# Fitting a Minibinder to a UspA Domain Protein

How does a small protein hold on to a surface that mixes oily side chains, charged groups and exposed backbone? Nonpolar patches need partners of matching shape, and polar groups taken out of water need new hydrogen bonds. Our target, a UspA domain protein from Prosthecochloris, poses this problem across helices, strands and loops. Every structure here is predicted, and every verdict on binding comes from scoring the modelled interface, with nothing measured.

Target sequence: MKLLCAIDFSESTIDLIKSAEKLGTHCNATLVLAHVMPPDENEIEFQPIIEAHFKPRKKYYTEPDSTEKGDSVPILHNRKYQLLQTITEWLKEKGISSEISIVHGNEVDGIIEQAAKHETDMILLGSHGHKALYQLLIGSVCEGVLRKAAIPVVIVPKGNTKKNVAPPAQD

Starting binder, 84 residues: MKELIDFVKHLRKTGKPPKKISKKDAEFISGDEGPEEVEKKLKKALKTAEKNDKVVQLLAYDVEDENGEKKKNLVAFIVPKKKN

Backbone model:
């Protein structure tokens, strides 16, 4: 079984990855860590929080040199790839194989393209909180994926976002 | 997450949803229902989850109607919170 994890590096990414780990364990599945690079992006807002949750415990958190606005697309792509590699290593420690996929373009079409290309059995999406459930019907990436996907789509709720800057204790 | 995992496994194995699922642990939303009924059922599931210190996990999947046309169904699973 192969699961597509649609990662947007938002505040929902941590809960999505943790849910994907549990689902992958129970289903004996491999993961595709899929990202669609939008046009005109120049920074990764939640990078420090995501790194803090998935980096090895022996390393302290450091800011990347390329956190300045206006980074070129190749530099930002490499930073996203490295962040996905950190997540891949965390998943490997949990006994889950994963691979990385990054494409450019429209978020909905990019998710559908990667799901087909990697022959995934299911798509996992994060939500943007409780309001996002009402917005599934109106103009969202989640709505677009639900409308176009030919495979099951799971929407994972965003957990409590308070104090996400500190990593939790061991699960 | 167990109910969602079992649902997905059955769907993969048979191509069809399971016929028997407890309604106290899930809210079913047919692709035939209008936006107002969909919103009402999602709000109900969220209120139930909040009241019981639980969360909602939403699954969307295709079914064929009697005419062979595909429709999207939703299942709102009401599941316990997990500590990180």
């Amino acid at each position: 079984m192969k699961l597509l994890c649609a990662i947007d590096f938002s505040e929902s990414t941590i809960d999505l990855i943790k849910s994907a780990e549990k689902l992958g364990t129970h289903c004996n599945a491999t993961l595709v860590l899929a990202h669609v690079m939008p046009p005109d992006e120049n920074e990764i807002e939640f990078q420090p929080i995501i790194e803090a949750h998935f980096k090895p415990r022996k390393k302290y958190y450091t800011e990347p040199d390329s956190t300045e606005k206006g980074d070129s697309v190749p530099i930002l792509h490499n930073r996203k790839y490295q962040l996905l590699q950190t997540i891949t290593e965390w998943l490997k420690e949990k006994g889950i194989s994963s691979e990385i996929s990054i494409v450019h373009g429209n978020e909905v079409d990019g998710i559908i393209e990667q799901a087909a290309k990697h022959e995934t059995d299911m798509i996992l999406l994060g939500s943007h909180g409780h309001k996002a459930l009402y917005q599934l019907l109106i103009g969202s990436v989640c709505e677009g994926v639900l409308r176009k996907a030919a495979i099951p789509v799971v929407i994972v709720p965003k957990g409590n976002t308070k104090k996400n800057v500190a990593p939790p204790a061991q699960d | 997450m167990k109910e969602l995992i079992d649902f997905v496994k059955h769907l993969r194995k048979t191509g069809k949803p399971p016929k028997k699922i407890s309604k106290k642990d899930a809210e079913f939303i047919s692709g035939d229902e209008g936006p107002e009924e969909v919103e009402k059922k999602l709000k109900k599931a969220l209120k139930t989850a909040e009241k019981n210190d639980k969360v909602v996990q939403l699954l969307a999947y295709d079914v064929e109607d009697e005419n062979g046309e595909k429709k999207k169904n939703l299942v709102a699973f009401i599941v316990p919170k997990k500590k990180n």

Each trial alters the parent, meaning the best design so far, and is compared with it. Substitutions always belong to the binder.

## Trial 1: L46F

Binder Leu46, in the second helix, rests against target Leu133. What does an aromatic ring do here?

Result: The score is essentially unchanged, and the parent stays. Phe46 meets the same leucine, so the ring appears to add little in this setting.

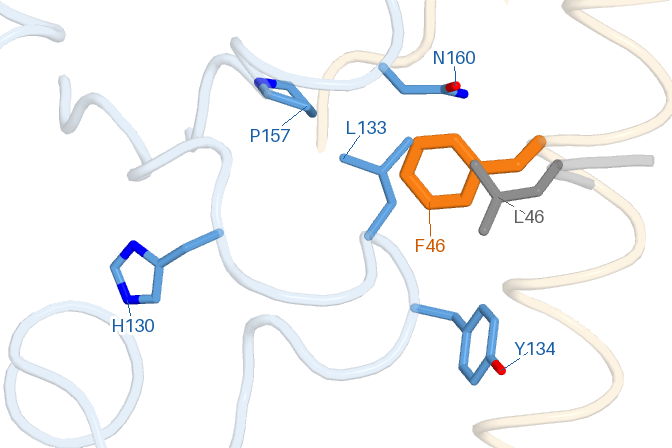
L46F near target Leu133 and Tyr134, with the old side chain gray, the new one orange and target residues blue. Each close-up shows one of several predicted models, with close polar atoms joined by dashes; only those that persist from model to model count as bonds in the text.

## Trial 2: E39K+K72P

Binder Glu39 lies against target Tyr134. Lys72, in the binder's third strand, hydrogen-bonds to the backbone of target Leu146 and Ala149 and touches Leu146 and Arg147. What follows from a charge reversal plus a proline?

Result: The pair is predicted to diminish binding and is dropped. The binder cannot be placed reliably, so there are no new contacts to interpret.

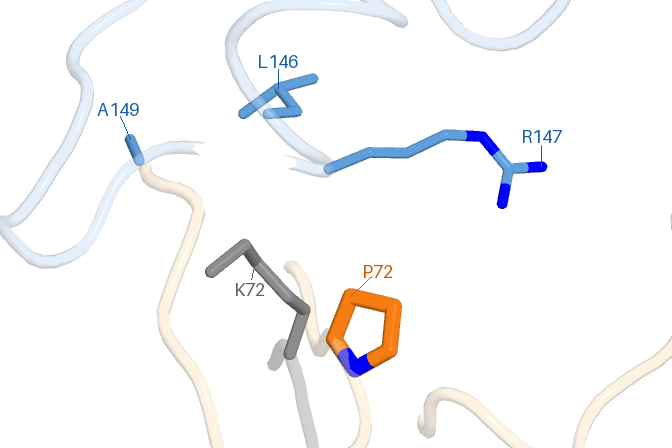
K72P beside target Leu146, Arg147 and Ala149.

## Trial 3: L58N+K72P

Leu58, in the binder's second strand, meets target Ile155 through both packing and a backbone hydrogen bond. Suppose it becomes asparagine while proline again replaces the hydrogen-bonding Lys72?

Result: This variant is far inferior by the score. Its pose is uncertain. Losing nonpolar surface and losing the lysine's amino group could both contribute.

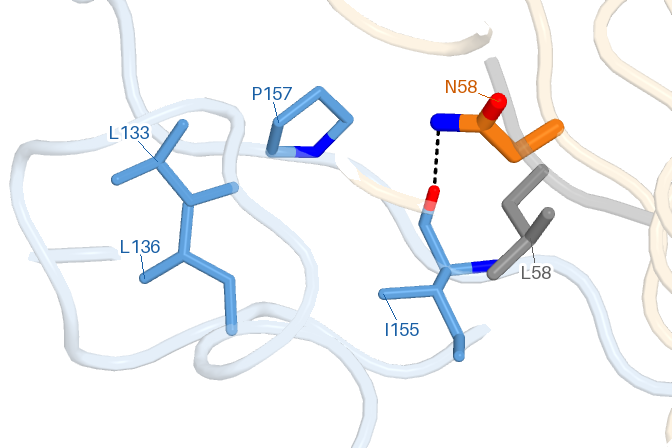
L58N among target Leu133, Leu136, Ile155 and Pro157.

## Trial 4: Q57L

Binder Gln57, on the second strand, only grazes target Ile155 and Pro157. How does leucine compare?

Result: Q57L is predicted to boost binding greatly, giving a new parent. Leu57 settles against target Val156, and a nonpolar side chain probably suits this hydrophobic stretch better than an amide that must shed water. Elsewhere, binder Met1 gains target His26, while binder Lys72 leaves target Arg147.

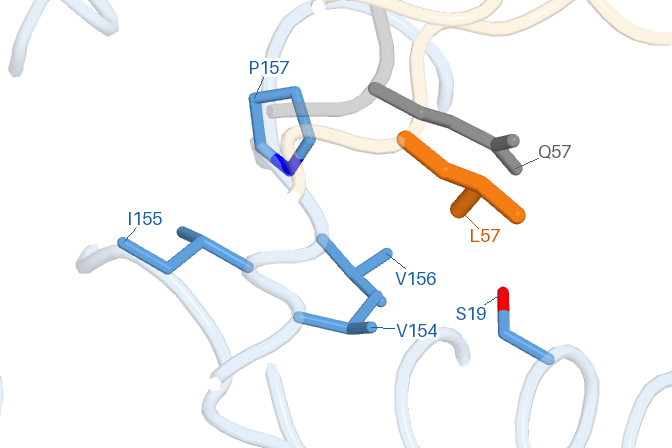
Q57L alongside target Val154, Ile155, Val156 and Pro157.

## Trial 5: L46F+L58I

Binder Leu46 touches target Leu133, and binder Leu58 pairs with target Ile155. What if the first becomes aromatic and the second branches closer to its backbone?

Result: The combination is superior by the score and is carried forward. Phe46 reaches target Leu133, Leu136 and Pro157, Ile58 keeps the backbone bond, and binder Glu39 gains a hydrogen bond to the backbone of target Tyr134. Isoleucine's preference for strands may help, as may the ring's reach. L46F alone is tested only in a different parent, so the credit stays undivided.

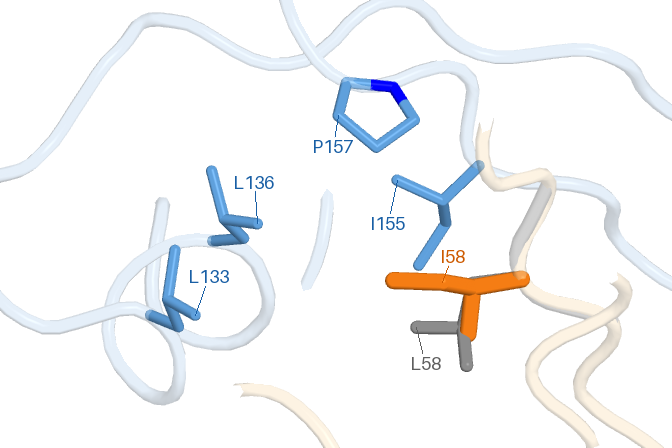
L58I near target Leu136, Ile155 and Pro157.

## Trial 6: I58A

Binder Ile58 holds target Ile155 backbone to backbone. Alanine can make that bond too, so does side-chain size matter?

Result: Predicted binding diminishes sharply, and Ile58 stays. Ala58 keeps the bond and touches Ile155, but the binder shifts and its Glu39 loses target Tyr134. A larger, strand-favoring side chain may help seat this segment.

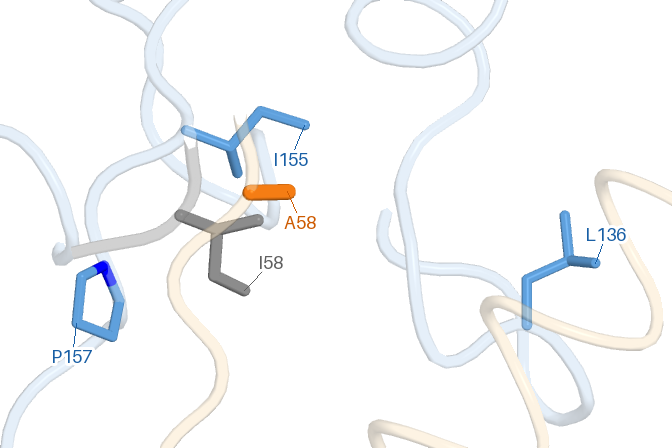
I58A with target Leu136, Ile155 and Pro157.

## Trial 7: L4F

In the first helix, binder Leu4 leans on target Val154. What happens with the bulkier phenylalanine?

Result: The two designs score about level, so the parent stands. Phe4 adds target Leu23 just as binder Met1 loses it, an exchange that may cancel out.

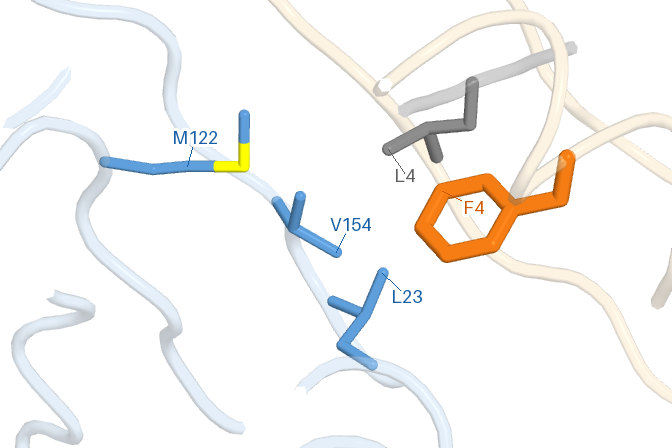
L4F facing target Leu23, Met122 and Val154.

## Trial 8: K43L+K81R

Binder Lys43, in the second helix, contacts target Leu133, while Lys81 in the binder's tail brushes target Lys22. How do leucine and arginine fare in their places?

Result: Together they boost predicted binding, and both enter the parent. In a shifted pose, Arg81 hydrogen-bonds to the backbone of target Gly159, while Leu43 only skims target Ala132, Leu133 and Leu137. Binder Phe7 gains target Met122 and Pro152, though the second helix gives up some contacts. The benefit could come from either substitution or from their joint effect on the pose.

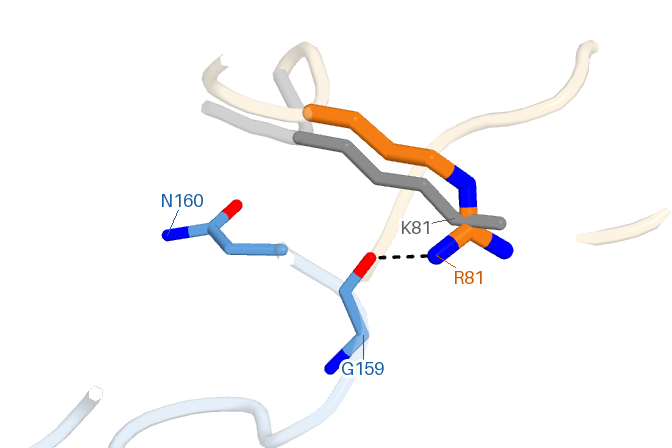
K81R near target Gly159 and Asn160, with the old binder overlaid on the new pose.

## Trial 9: R12K+L43K

Binder Arg12, in the first helix, touches target Met1 and Cys27 and hydrogen-bonds to the latter's backbone. Binder Leu43 sits loosely near target Leu133. What if both become lysine?

Result: The variant is inferior by the score and is set aside. Lys12 forms a salt bridge with target Asp121, Lys43 finds no lasting partner, and the pose moves. The salt bridge apparently fails to offset the lost contacts.

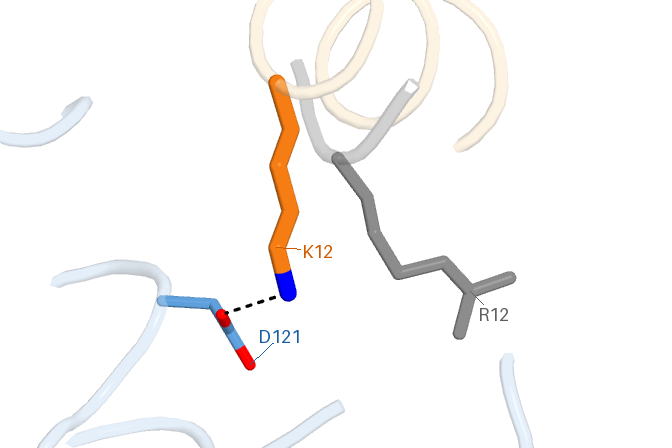
R12K beside target Asp121, with the old binder overlaid on the new pose.

## Trial 10: K72P

Binder Lys72 still bonds to the backbone of target Leu146 and Ala149. What does proline do on its own?

Result: K72P is predicted to diminish binding severely. Pro72 has no stable hold on the target, and the binder shifts. Proline cannot donate those hydrogen bonds and may also distort the strand, which could account for much of the loss in trials 2 and 3.

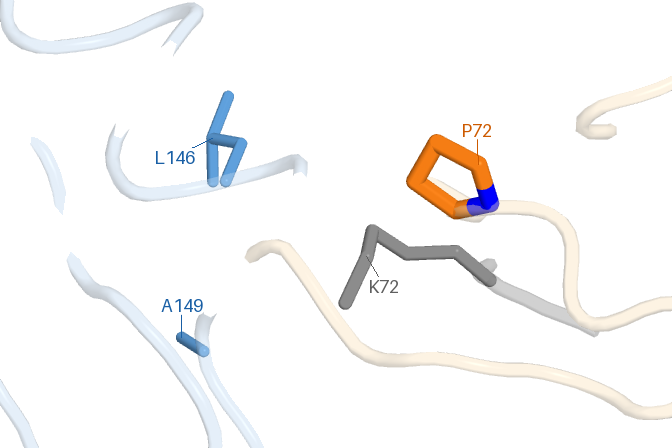
K72P opposite target Leu146 and Ala149.

## Trial 11: L4R+K72I

Binder Leu4 nestles against target Leu23 and Val154, and binder Lys72 engages target Leu146 and Ala149. What comes of adding a charge at one site and removing it at the other?

Result: By the score, this design is far inferior. It docks differently, with Ile72 against target Ser19, Lys22, Leu23 and His26, and Arg4 without a steady partner. Both substitutions plausibly mismatch their original surroundings.

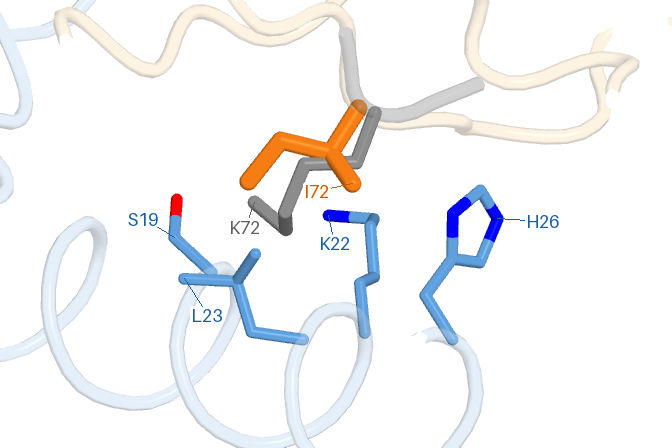
K72I by target Ser19, Lys22, Leu23 and His26, with the old binder overlaid on the new pose.

## Trial 12: L42Y+V56P

Binder Leu42, in the second helix, presses on target Tyr134, while binder Val56 hardly reaches target Ile155 and Pro157. How does the interface respond to tyrosine and proline?

Result: Expected binding diminishes greatly. The pose shifts, putting Tyr42 on target Leu133 and Pro56 on target Pro157. Proline may disturb the second strand, or tyrosine may fit poorly; this trial cannot separate them.

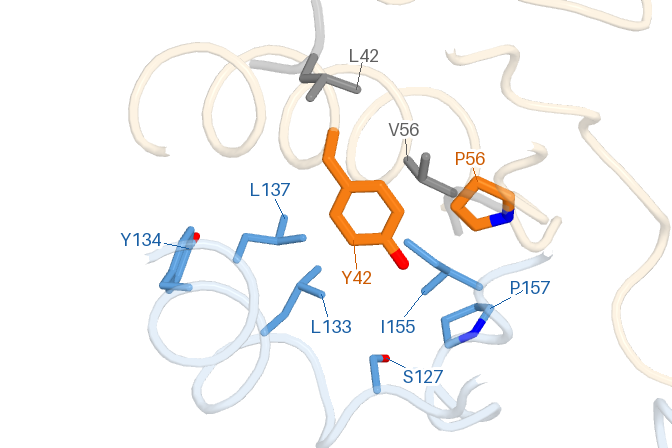
L42Y+V56P with target Leu133, Tyr134, Ile155 and Pro157.

## Trial 13: L42A

Now consider binder Leu42 alone, still against target Tyr134. What if it is trimmed to a methyl group?

Result: The alanine variant is far inferior by the score. Ala42 makes no persistent contact, and although binder Leu43 picks up Tyr134, that seems a poor replacement for the original packing.

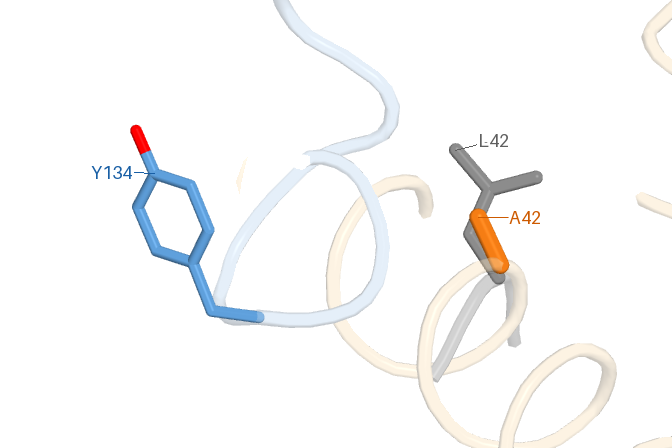
L42A next to target Tyr134.

## Trial 14: A60G

Binder Ala60, in the second strand, shares a backbone hydrogen bond with target Val153. Does removing its methyl group change anything?

Result: A60G diminishes predicted binding and is not kept. The bond survives, but binder Leu4 loses target Leu23, and binder Phe7 loses target Met122 and Pro152. Glycine's flexibility may loosen the strand, with effects farther away.

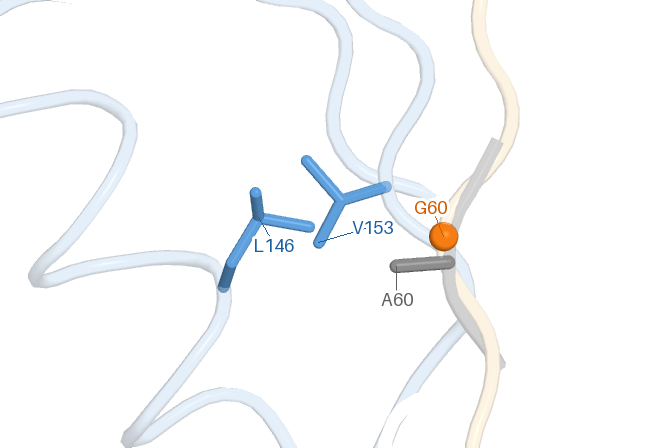
A60G near target Leu146 and Val153.

## Trial 15: R12S+K72F

Binder Arg12 bonds to the target backbone at Cys27, and binder Lys72 does so at Leu146 and Ala149. What do serine and phenylalanine offer instead?

Result: The design is far inferior by the score, and no dependable pose emerges. Removing both long hydrogen-bond donors is a plausible cause, though there are no contacts to confirm it.

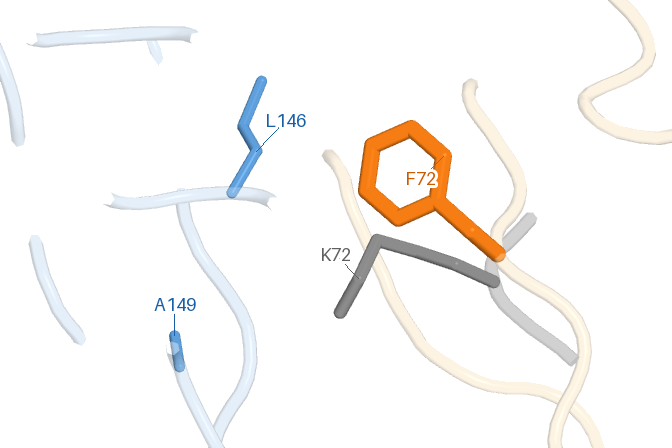
K72F with target Leu146 and Ala149.

## Trial 16: N84T

Asn84, the binder's last residue, lightly touches target Lys18 and Thr161. What would you expect from threonine?

Result: Predicted binding holds about steady, and the parent remains. Thr84 makes only glancing contact with those residues and target His53, suggesting that this tip contributes little.

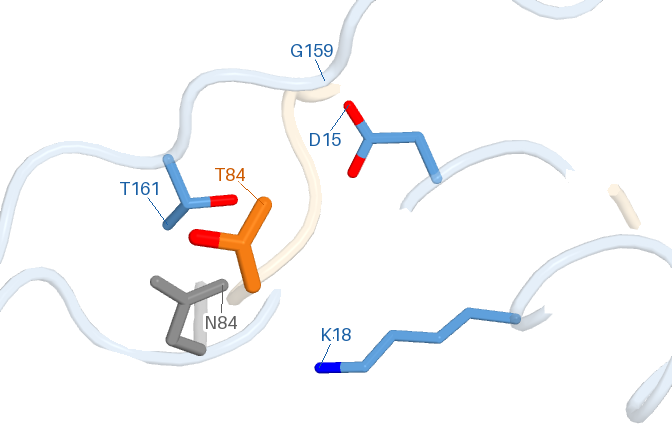
N84T near target Lys18 and Thr161, with the old binder overlaid on the new pose.

## Trial 17: M1I+R12I

The binder's Met1 lies along target Ser19, Lys22 and Leu23, while its Arg12 meets target Met1 and Cys27. How does isoleucine serve at both positions?

Result: This pair is inferior by the score. In a shifted pose, Ile1 touches target Lys22, Leu23 and His26, and Ile12 abuts target Asp121. The lost hydrogen bond to Cys27 may matter, but neither substitution is tested alone.

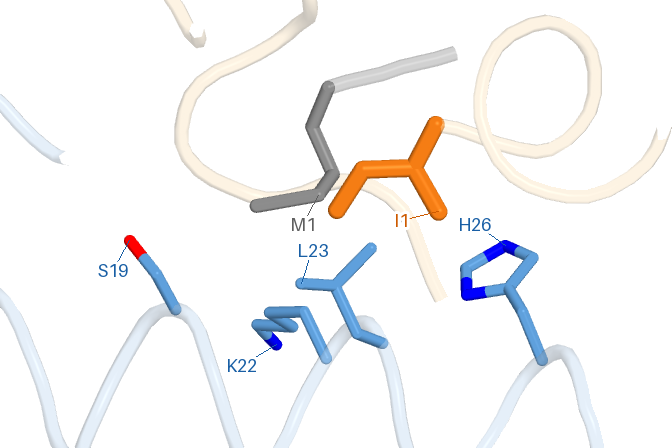
M1I along target Ser19, Lys22, Leu23 and His26.

## Trial 18: F7Y+L42A

Binder Phe7 covers target Met122 and Pro152, and binder Leu42 contacts target Tyr134. What if the ring gains a hydroxyl while the leucine shrinks?

Result: Binding is predicted to diminish, so the parent is retained. The binder moves, Tyr7 has no consistent partner, and Ala42 touches target Leu133. The penalty is milder than for L42A alone, which the contacts do not clearly explain.

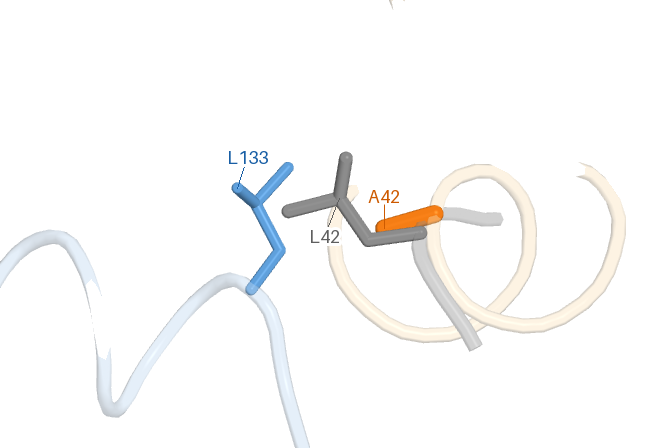
L42A beside target Leu133, with the old binder overlaid on the new pose.

## What does this target want?

The best design overall comes from trial 8. It carries K43L+L46F+Q57L+L58I+K81R, is far superior to the start by the score, and has a confidently predicted interface.

Final sequence: MKELIDFVKHLRKTGKPPKKISKKDAEFISGDEGPEEVEKKLLKAFKTAEKNDKVVLILAYDVEDENGEKKKNLVAFIVPRKKN

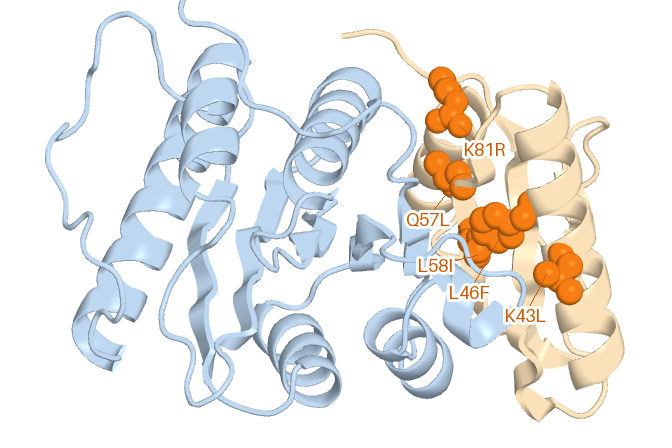
The final complex, target pale blue and binder pale orange, with side chains that differ from the start as orange spheres.

The predictions favor a binder strand that pairs with the target's backbone, joining binder Ile58 to target Ile155 and binder Ala60 to target Val153. They prefer a sizeable nonpolar side chain at 58 and alanine over glycine at 60. Leucine at 57, finally resting on target Val154 and Pro157, is the clearest single gain.

Around that strand, the favored design lays down hydrophobic helix faces. Binder Leu42 and Phe46 meet target Tyr134 and Leu137, respectively. Binder Met1, Leu4, Ile5, Phe7, Val8 and Leu11 cover the patch around target Leu23, Cys27 and Met122. Long, positively charged side chains donate hydrogen bonds to the target's backbone: binder Lys72 has the firmest support, while Arg12 and Arg81 are tested only in paired substitutions.

The predictions argue against proline in the binder's strands, replacing Lys72, and shrinking positions 42 or 58 to alanine. Extra bulk at position 4 and threonine at the tail's tip make little computed difference.